Interviewer: The target is a YheU family protein from Planctomycetota, possibly just one domain of it. Its sequence mixes greasy side chains with many charged ones, so how does a small helical binder bury the former without stranding the latter away from water?

The target sequence is: MKIPHTQVSAEALRAIVEEFVTRDGTDYTHVAQRISDVYGLLKTGDAELHFDAETNSCNIVMRST

The starting minibinder is: MSKEEKRKLLIGIVHAVFIQKAERTKKKYRKDLKKAKSKKEKEKVRKKYEKIFVKINKKFEKVIKSVAPDLSSKQIGAIATDFLIETKKLIFN

This is the structural model for those sequences.
Amino acid sequence: MKIPHTQVSAEALRAIVEEFVTRDGTDYTHVAQRISDVYGLLKTGDAELHFDAETNSCNIVMRST
Amino acid sequence: MSKEEKRKLLIGIVHAVFIQKAERTKKKYRKDLKKAKSKKEKEKVRKKYEKIFVKINKKFEKVIKSVAPDLSSKQIGAIATDFLIETKKLIFN
């Protein structure tokens, strides 16, 4: 399910993005840059928030179309 | 979508995100606990993660308030308390 990033609060969006960029934990030296990049992609519409209630997961995915 | 349905959805999203944070915290706690060689070191590890657990729950409540501003303080408190109980069991049990 696609969630418009403008329909979540700024605090919720930050929590979602921060969790996503740190999810695998393999490279935290670039976390601030990754957060900034993801915000930029959401702002331009190149990336989207997706929520799956069956897996109880929130993901950021690239928009292909 | 009704206002109530949207609120329920957003609360569910926040819950999912913070459960994922708590699961990673459990993993790190277990790893650090295995590295601790003495009872004193294990107690220090436990105290470290208790502080992290408290911070996670304080942030959860703040974010819930932000996505559900029309809920009362009592309703927000109930949601926050249920989450605290859930994550305490998840991380430390």
């Amino acid at each position: 399910m696609k969630i418009p990033h403008t329909q979540v609060s700024a605090e919720a969006l930050r929590a979602i993005v921060e969790e996503f960029v740190t999810r695998d934990g393999t490279d935290y030296t670039h976390v601030a840059q990754r957060i900034s990049d993801v915000y930029g992609l959401l702002k331009t519409g190149d990336a989207e928030l997706h929520f799956d209630a069956e897996t109880n997961s929130c993901n950021i995915v690239m928009r292909s179309t | 979508m009704s206002k109530e349905e949207k609120r329920k959805l957003l609360i569910g999203i926040v819950h999912a995100v913070f459960i994922q944070k708590a699961e990673r915290t459990k993993k790190k706690y277990r790893k650090d606990l295995k590295k601790a060689k003495s009872k004193k070191e294990k107690e220090k590890v436990r105290k470290k993660y208790e502080k992290i657990f408290v911070k996670i729950n304080k942030k959860f409540e703040k974010v819930i308030k932000s996505v559900a501003p029309d809920l009362s303080s009592k309703q927000i408190g109930a949601i926050a308390t249920d989450f605290l109980i859930e994550t305490k069991k998840l991380i430390f049990n």

Designer: That depends on fit, position by position. All the structures and effects on binding here are computed, and none has been tested by experiment. At the outset, the model cannot place the binder on the target with confidence.

Interviewer: Which way does predicted affinity move with Leu9 to Tyr, in the binder's first helix?

Designer: Downward, by prediction. Neither version docks convincingly, so contacts cannot explain why the larger, aromatic side chain fares worse.

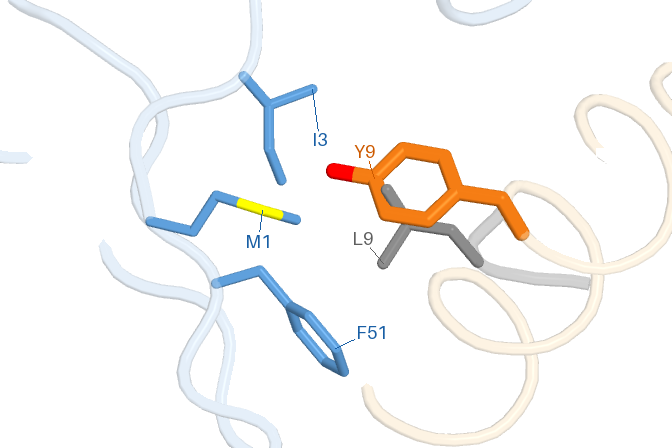
Binder Leu9 to Tyr near target Met1, Ile3 and Phe51, with the old side chain gray, the new one orange and target residues blue. Each close-up shows one of several predicted models, with close polar atoms joined by dashes; only those that persist from model to model count as bonds in the text.

Interviewer: Is weaker binding predicted for Lys28 to Asn in the first helix, with Asp82 to Asn in the third?

Designer: No, better binding is expected, and both carry forward. The complex now takes a definite shape, yet neither position holds a lasting contact with the target. Removing these charges may help indirectly, but their effects cannot be separated.

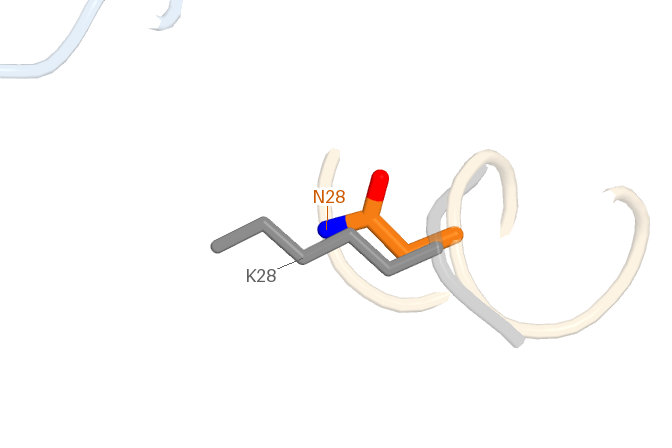
Binder Lys28 to Asn, with no target residue close enough to draw.

Interviewer: What is your verdict on Leu9 to Gly?

Designer: A large predicted hindrance. Leu9 rests against the target's Met1, and with glycine there is no reliable docking. Glycine removes that greasy surface and tends to loosen helices. Since tyrosine also fares worse, a medium aliphatic side chain seems to suit this position.

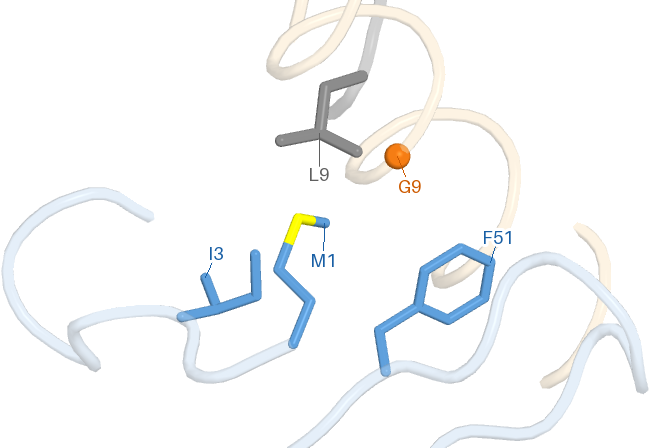
Binder Leu9 to Gly beside target Met1, Ile3 and Phe51.

Interviewer: Is the variant with Phe18 to Ile and Ser66 to Gln worse than the best design so far?

Designer: Yes, far worse in the prediction. Phe18, in the first helix, lies against the target's Ala15. Ser66, in the second, hydrogen-bonds to the target's Ser9 and touches its Glu11. The variant has no dependable placement. Isoleucine may cover Ala15 poorly, or glutamine may be too long for serine's spot.

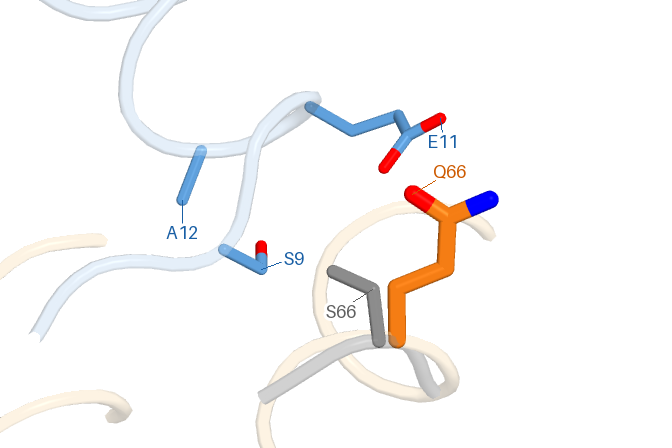
Binder Ser66 to Gln beside target Ser9, Glu11 and Ala12.

Interviewer: Where does computed affinity go with Ala16 to Leu and Val67 to Ser?

Designer: Sharply downward, as modeled. Ala16, in the first helix, sits against the target's strand residues Phe51 and Asn56, while Val67, in the second, grazes its Ser9 and Ala12. Docking becomes uncertain. Leucine could crowd the strands, or serine could weaken the binder's own packing.

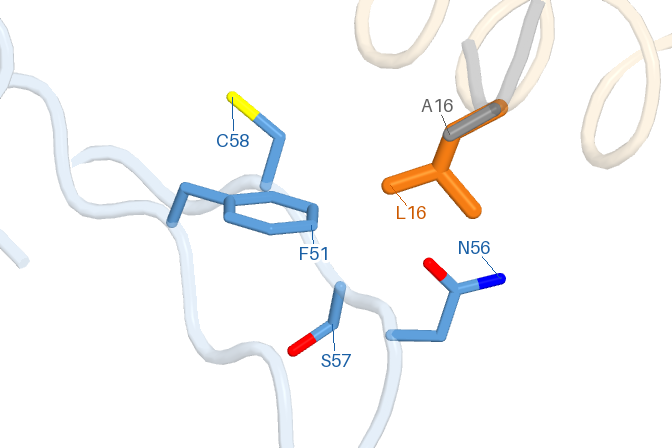
Binder Ala16 to Leu facing target Phe51, Asn56, Ser57 and Cys58.

Interviewer: Should we expect poorer binding with Lys59 to Tyr, in the second helix?

Designer: No, better binding is predicted, and tyrosine stays. Lysine forms a salt bridge with the target's Glu18. Tyrosine hydrogen-bonds to that glutamate and also covers the neighboring Ala15. The binder's Lys21 now supplies a salt bridge to Glu18, touches Ala15 and bonds to its backbone, while the binder's Val17 loses touch with Ala15. A ring with a polar tip seems well matched to a methyl group beside a carboxylate.

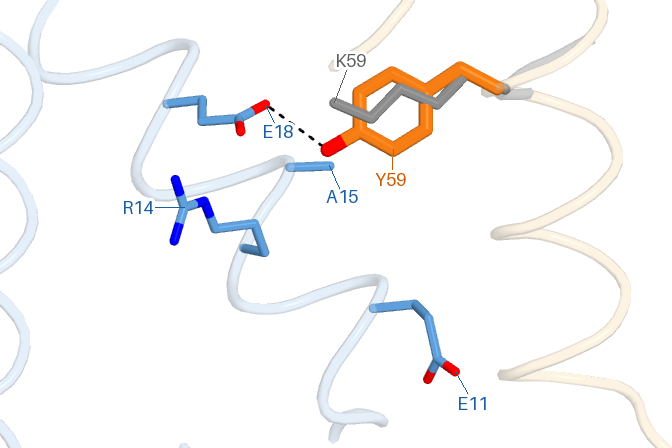
Binder Lys59 to Tyr beside target Glu11, Arg14, Ala15 and Glu18.

Interviewer: Is Lys31 to Arg a help, a hindrance or neither?

Designer: Neither, by prediction, so lysine remains. This first-helix position keeps its positive charge, and neither side chain engages the target consistently.

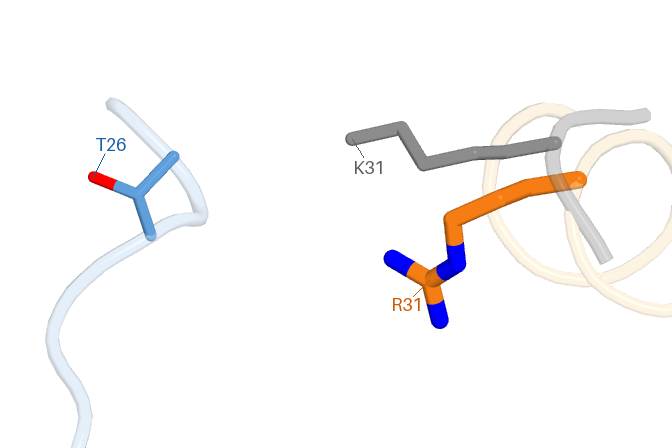
Binder Lys31 to Arg near target Thr26.

Interviewer: Does Ile13 to Glu make a worse binder?

Designer: Yes, a much worse one in the model. Ile13, in the first helix, nestles against the target's Ile3 and Phe51. With glutamate, the binder finds no settled position, probably because burying a carboxylate among hydrocarbons strips away its water without offering a partner.

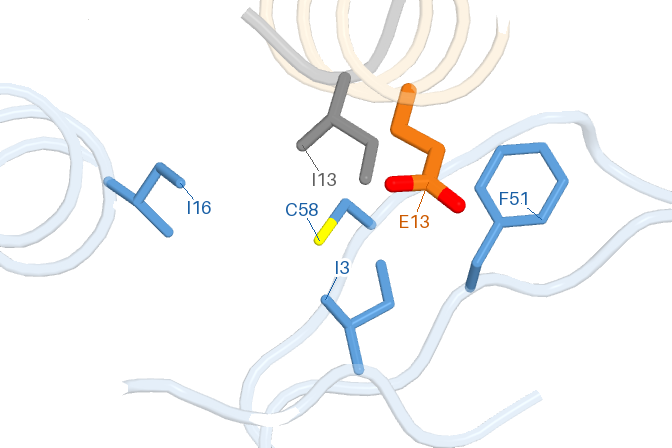
Binder Ile13 to Glu among target Ile3, Ile16, Phe51 and Cys58.

Interviewer: How does modeled affinity respond to Val14 to Arg with Lys31 to Leu, both in the first helix?

Designer: It is predicted to fall steeply. Val14 just brushes the target's Ala12, Lys31 has no regular partner, and the variant no longer docks clearly. I suspect a long, charged arginine fits badly against the target's helix, but the leucine could contribute.

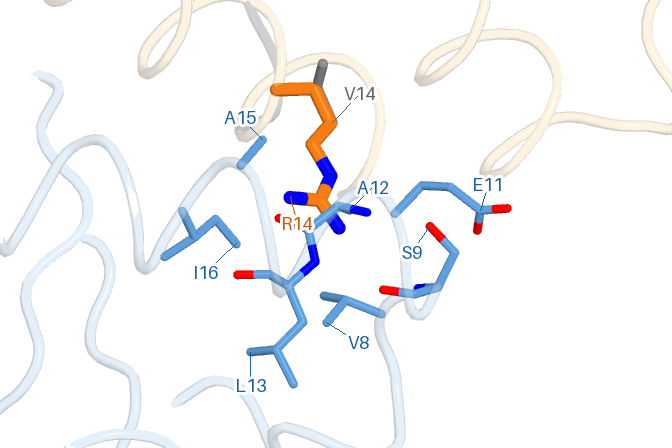
Binder Val14 to Arg, with the variant laid onto the earlier design's pose, near target Val8, Ala12, Ala15 and Ile16.

Interviewer: Would you expect Arg24 to His with Ile64 to Met to bind less well?

Designer: No, I would expect comparable binding, and neither is kept. Arg24, in the first helix, touches the target's Thr22 and bonds to its backbone, and histidine does the same with the target's Arg23. Position 64, in the second helix, stays out of the interface. Gains elsewhere, including binder Gln20 bonding to Arg23, may offset losses such as binder Lys21's bond to the target's Ala15.

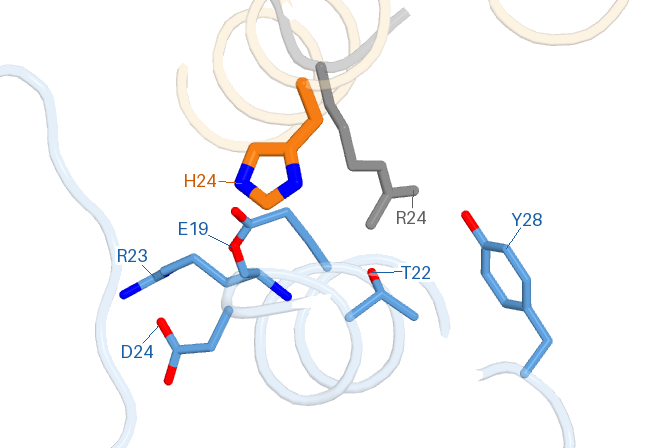
Binder Arg24 to His near target Glu19, Thr22, Arg23 and Tyr28.

Interviewer: And your verdict on Tyr59 to Gln?

Designer: A serious hindrance, the model suggests. Glutamine can donate hydrogen bonds, yet it keeps neither tyrosine's bond to the target's Glu18 nor its cover over Ala15. The binder's Lys21 also lets go of Ala15. Polarity alone seems insufficient without the ring's reach and rigidity.

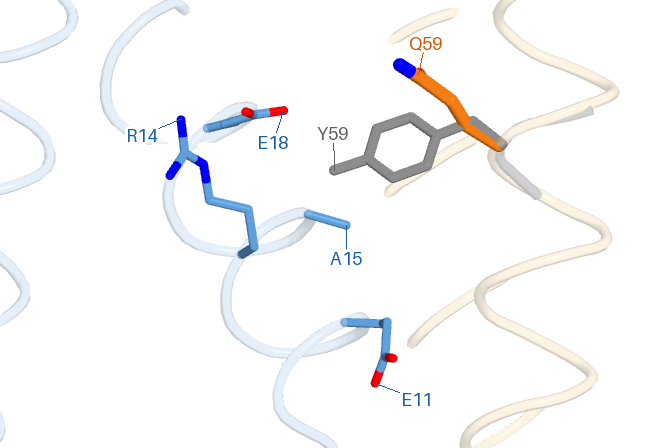
Binder Tyr59 to Gln beside target Glu11, Arg14, Ala15 and Glu18.

Interviewer: Is the variant with Gln20 to Asp and Lys21 to Ala predicted to be worse at binding?

Designer: Yes, far worse by prediction. Both first-helix residues lean on the target's Glu19, and Lys21 also engages its Ala15 and Glu18. The variant has no trustworthy placement. Removing a positive charge and adding a negative one beside these glutamates plausibly turns attraction into repulsion, though I cannot apportion the loss.

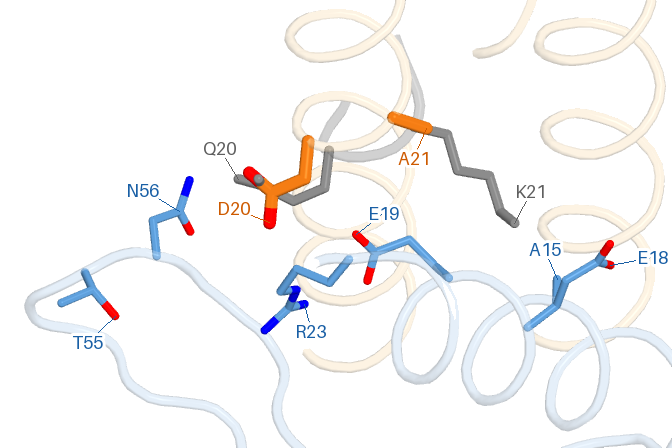
Binder Lys21 to Ala and Gln20 to Asp near target Ala15, Glu18, Glu19 and Arg23.

Interviewer: Which direction does predicted affinity take with Leu10 to Glu and Val63 to Ile?

Designer: Steeply downward, in the calculation. Leu10, in the first helix, skims the target's Gln7 and Val8, whereas glutamate presses on Val8 and bonds to the backbone of its Ser9. In the second helix, Ile63 meets the target's Glu11 and Ala12, as valine does. Despite some new contacts, the binder's Lys21 loses its hold on the target's Ala15 and Glu18, which may outweigh the gains.

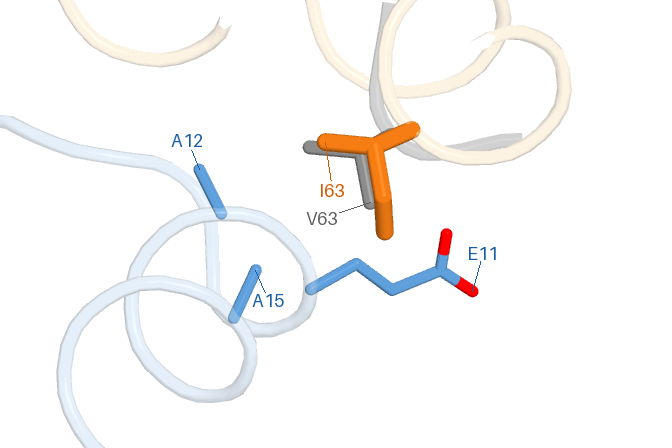
Binder Val63 to Ile beside target Glu11, Ala12 and Ala15.

Interviewer: Is weaker binding expected from Gly12 to Gln with Lys55 to Asp?

Designer: No, much stronger binding is predicted, and both join the best design so far. Gly12, in the first helix, offers the target nothing, whereas glutamine lies against its Phe51 and hydrogen-bonds to its Asn56. Binder Leu9 gains contact with Phe51 as Ala16 loses it, and binder Ile13 reaches the target's Cys58. Position 55, in the second helix, stays clear of the target either way. Glutamine, which also favors helices more than glycine, is the likelier cause, but no variant isolates it.

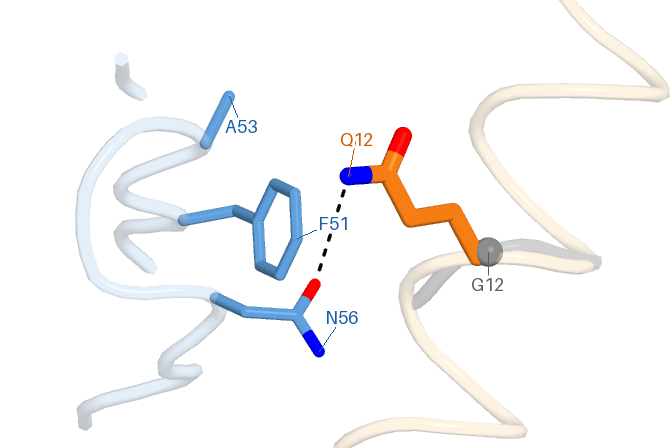
Binder Gly12 to Gln beside target Phe51, Ala53 and Asn56.

Interviewer: Does Ile13 to Val help or hinder?

Designer: Neither, really, as predicted, so isoleucine stays. The shorter valine gives up the target's Ile3 but keeps its Phe51 and Cys58, and binder Ala16 regains Phe51. Taken with glutamate, this suggests greasiness matters more here than exact size.

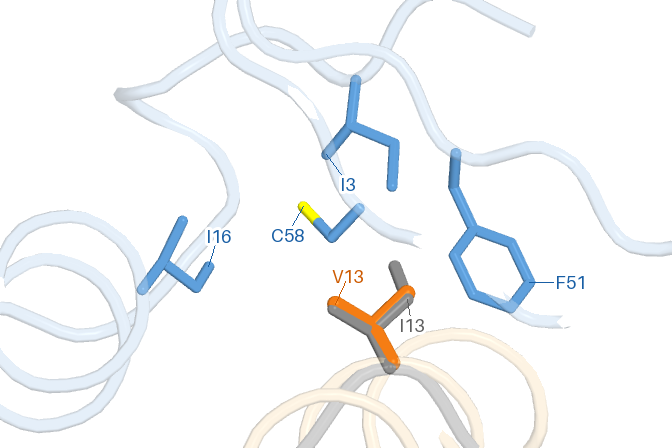
Binder Ile13 to Val among target Ile3, Ile16, Phe51 and Cys58.

Interviewer: Is Tyr59 to Phe worse than the best design so far?

Designer: Yes, it is predicted to be worse. The ring still covers the target's Ala15, but without the hydroxyl, the bond to Glu18 disappears. Alongside lysine and glutamine, this suggests that both ring and hydroxyl contribute.

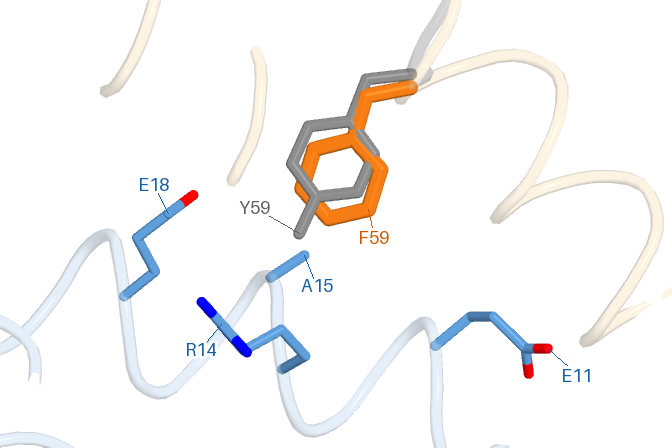
Binder Tyr59 to Phe beside target Glu11, Arg14, Ala15 and Glu18.

Interviewer: What happens to computed affinity with Val14 to Met and Ala16 to Tyr?

Designer: It drops a long way in the model. Methionine turns valine's light touch on the target's Ala12 into fuller contact and adds its Ile16. Tyrosine keeps alanine's contact with the target's Asn56, adds Ser57 and Cys58, and bonds to Arg23. However, binder Lys21 stops resting on the target's Ala15 and Glu19. The extra bulk may shift the helix, so more contact need not mean a better fit.

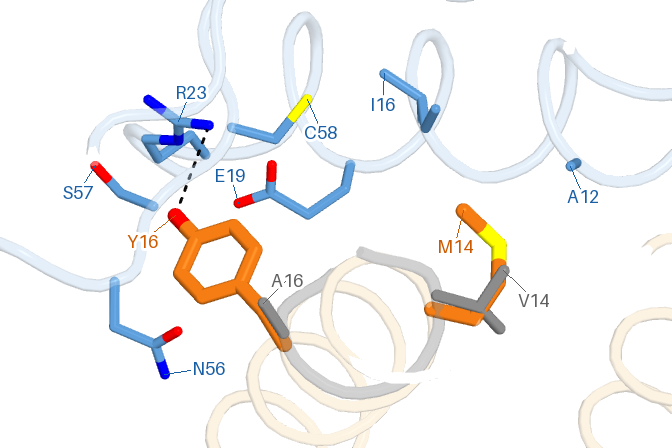
Binder Ala16 to Tyr and Val14 to Met near target Ala12, Ile16, Arg23, Asn56 and Cys58.

Interviewer: Would you expect poorer binding from Leu10 to Tyr with Lys27 to Arg?

Designer: No, I would expect about the same, so neither is adopted. Tyrosine sits more firmly than leucine on the target's Gln7 and Val8 and bonds to Gln7. Position 27, further along the first helix, has no stable partner with either residue, and binder Arg24 trades a bond to the target's Arg23 for one to Thr22. The contacts do not explain why the added grip brings no gain.

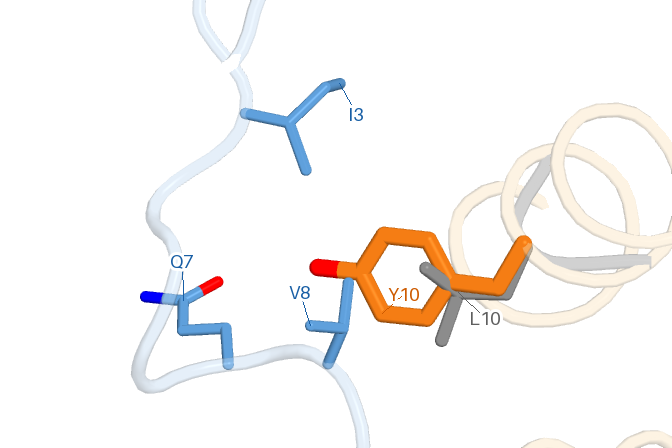
Binder Leu10 to Tyr near target Ile3, Gln7 and Val8.

Interviewer: Which design comes out best overall?

Designer: The one combining Gly12 to Gln, Lys28 to Asn, Lys55 to Asp, Lys59 to Tyr and Asp82 to Asn. It is predicted to bind far better than the start, with a confidently modeled interface.

Its sequence is: MSKEEKRKLLIQIVHAVFIQKAERTKKNYRKDLKKAKSKKEKEKVRKKYEKIFVDINKYFEKVIKSVAPDLSSKQIGAIATNFLIETKKLIFN

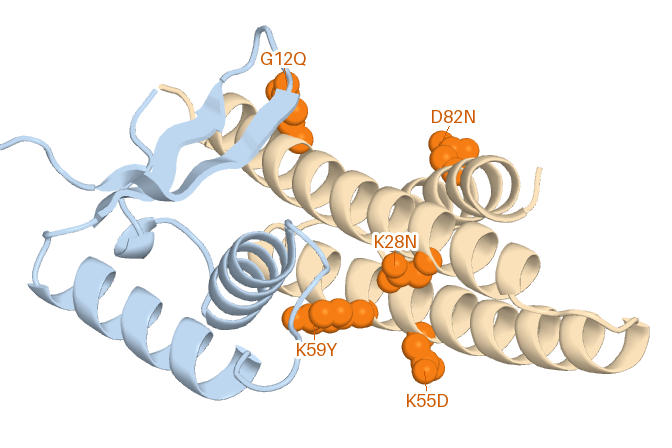
The whole final complex, with the target pale blue, the binder pale orange and side chains that differ from the start as orange spheres.

Interviewer: So what does this target want from a binder?

Designer: The predictions favor a first helix that presents aliphatic side chains to the target's greasy patch around Met1, Ile3, Phe51 and Cys58: leucine at binder position 9, and isoleucine or valine at 13. Glutamine at 12 appears to suit the boundary between the target's Phe51 and Asn56.

Along the target's helix, they favor binder Tyr59 and Lys21, which pair nonpolar contact on Ala15 with polar bonds to Glu18. The binder's Val17, Phe18, Gln20, Val63 and Ser66 fill out that face, with Lys6 and Arg24 bonding at the ends of the interface.

They argue against glycine or tyrosine at binder position 9, a negative charge at 13, and losing the ring or hydroxyl at 59. More tentatively, because those substitutions come in pairs, they favor keeping 14 and 16 small and avoiding changes that dislodge Lys21 or bring an acid up to the target's glutamates.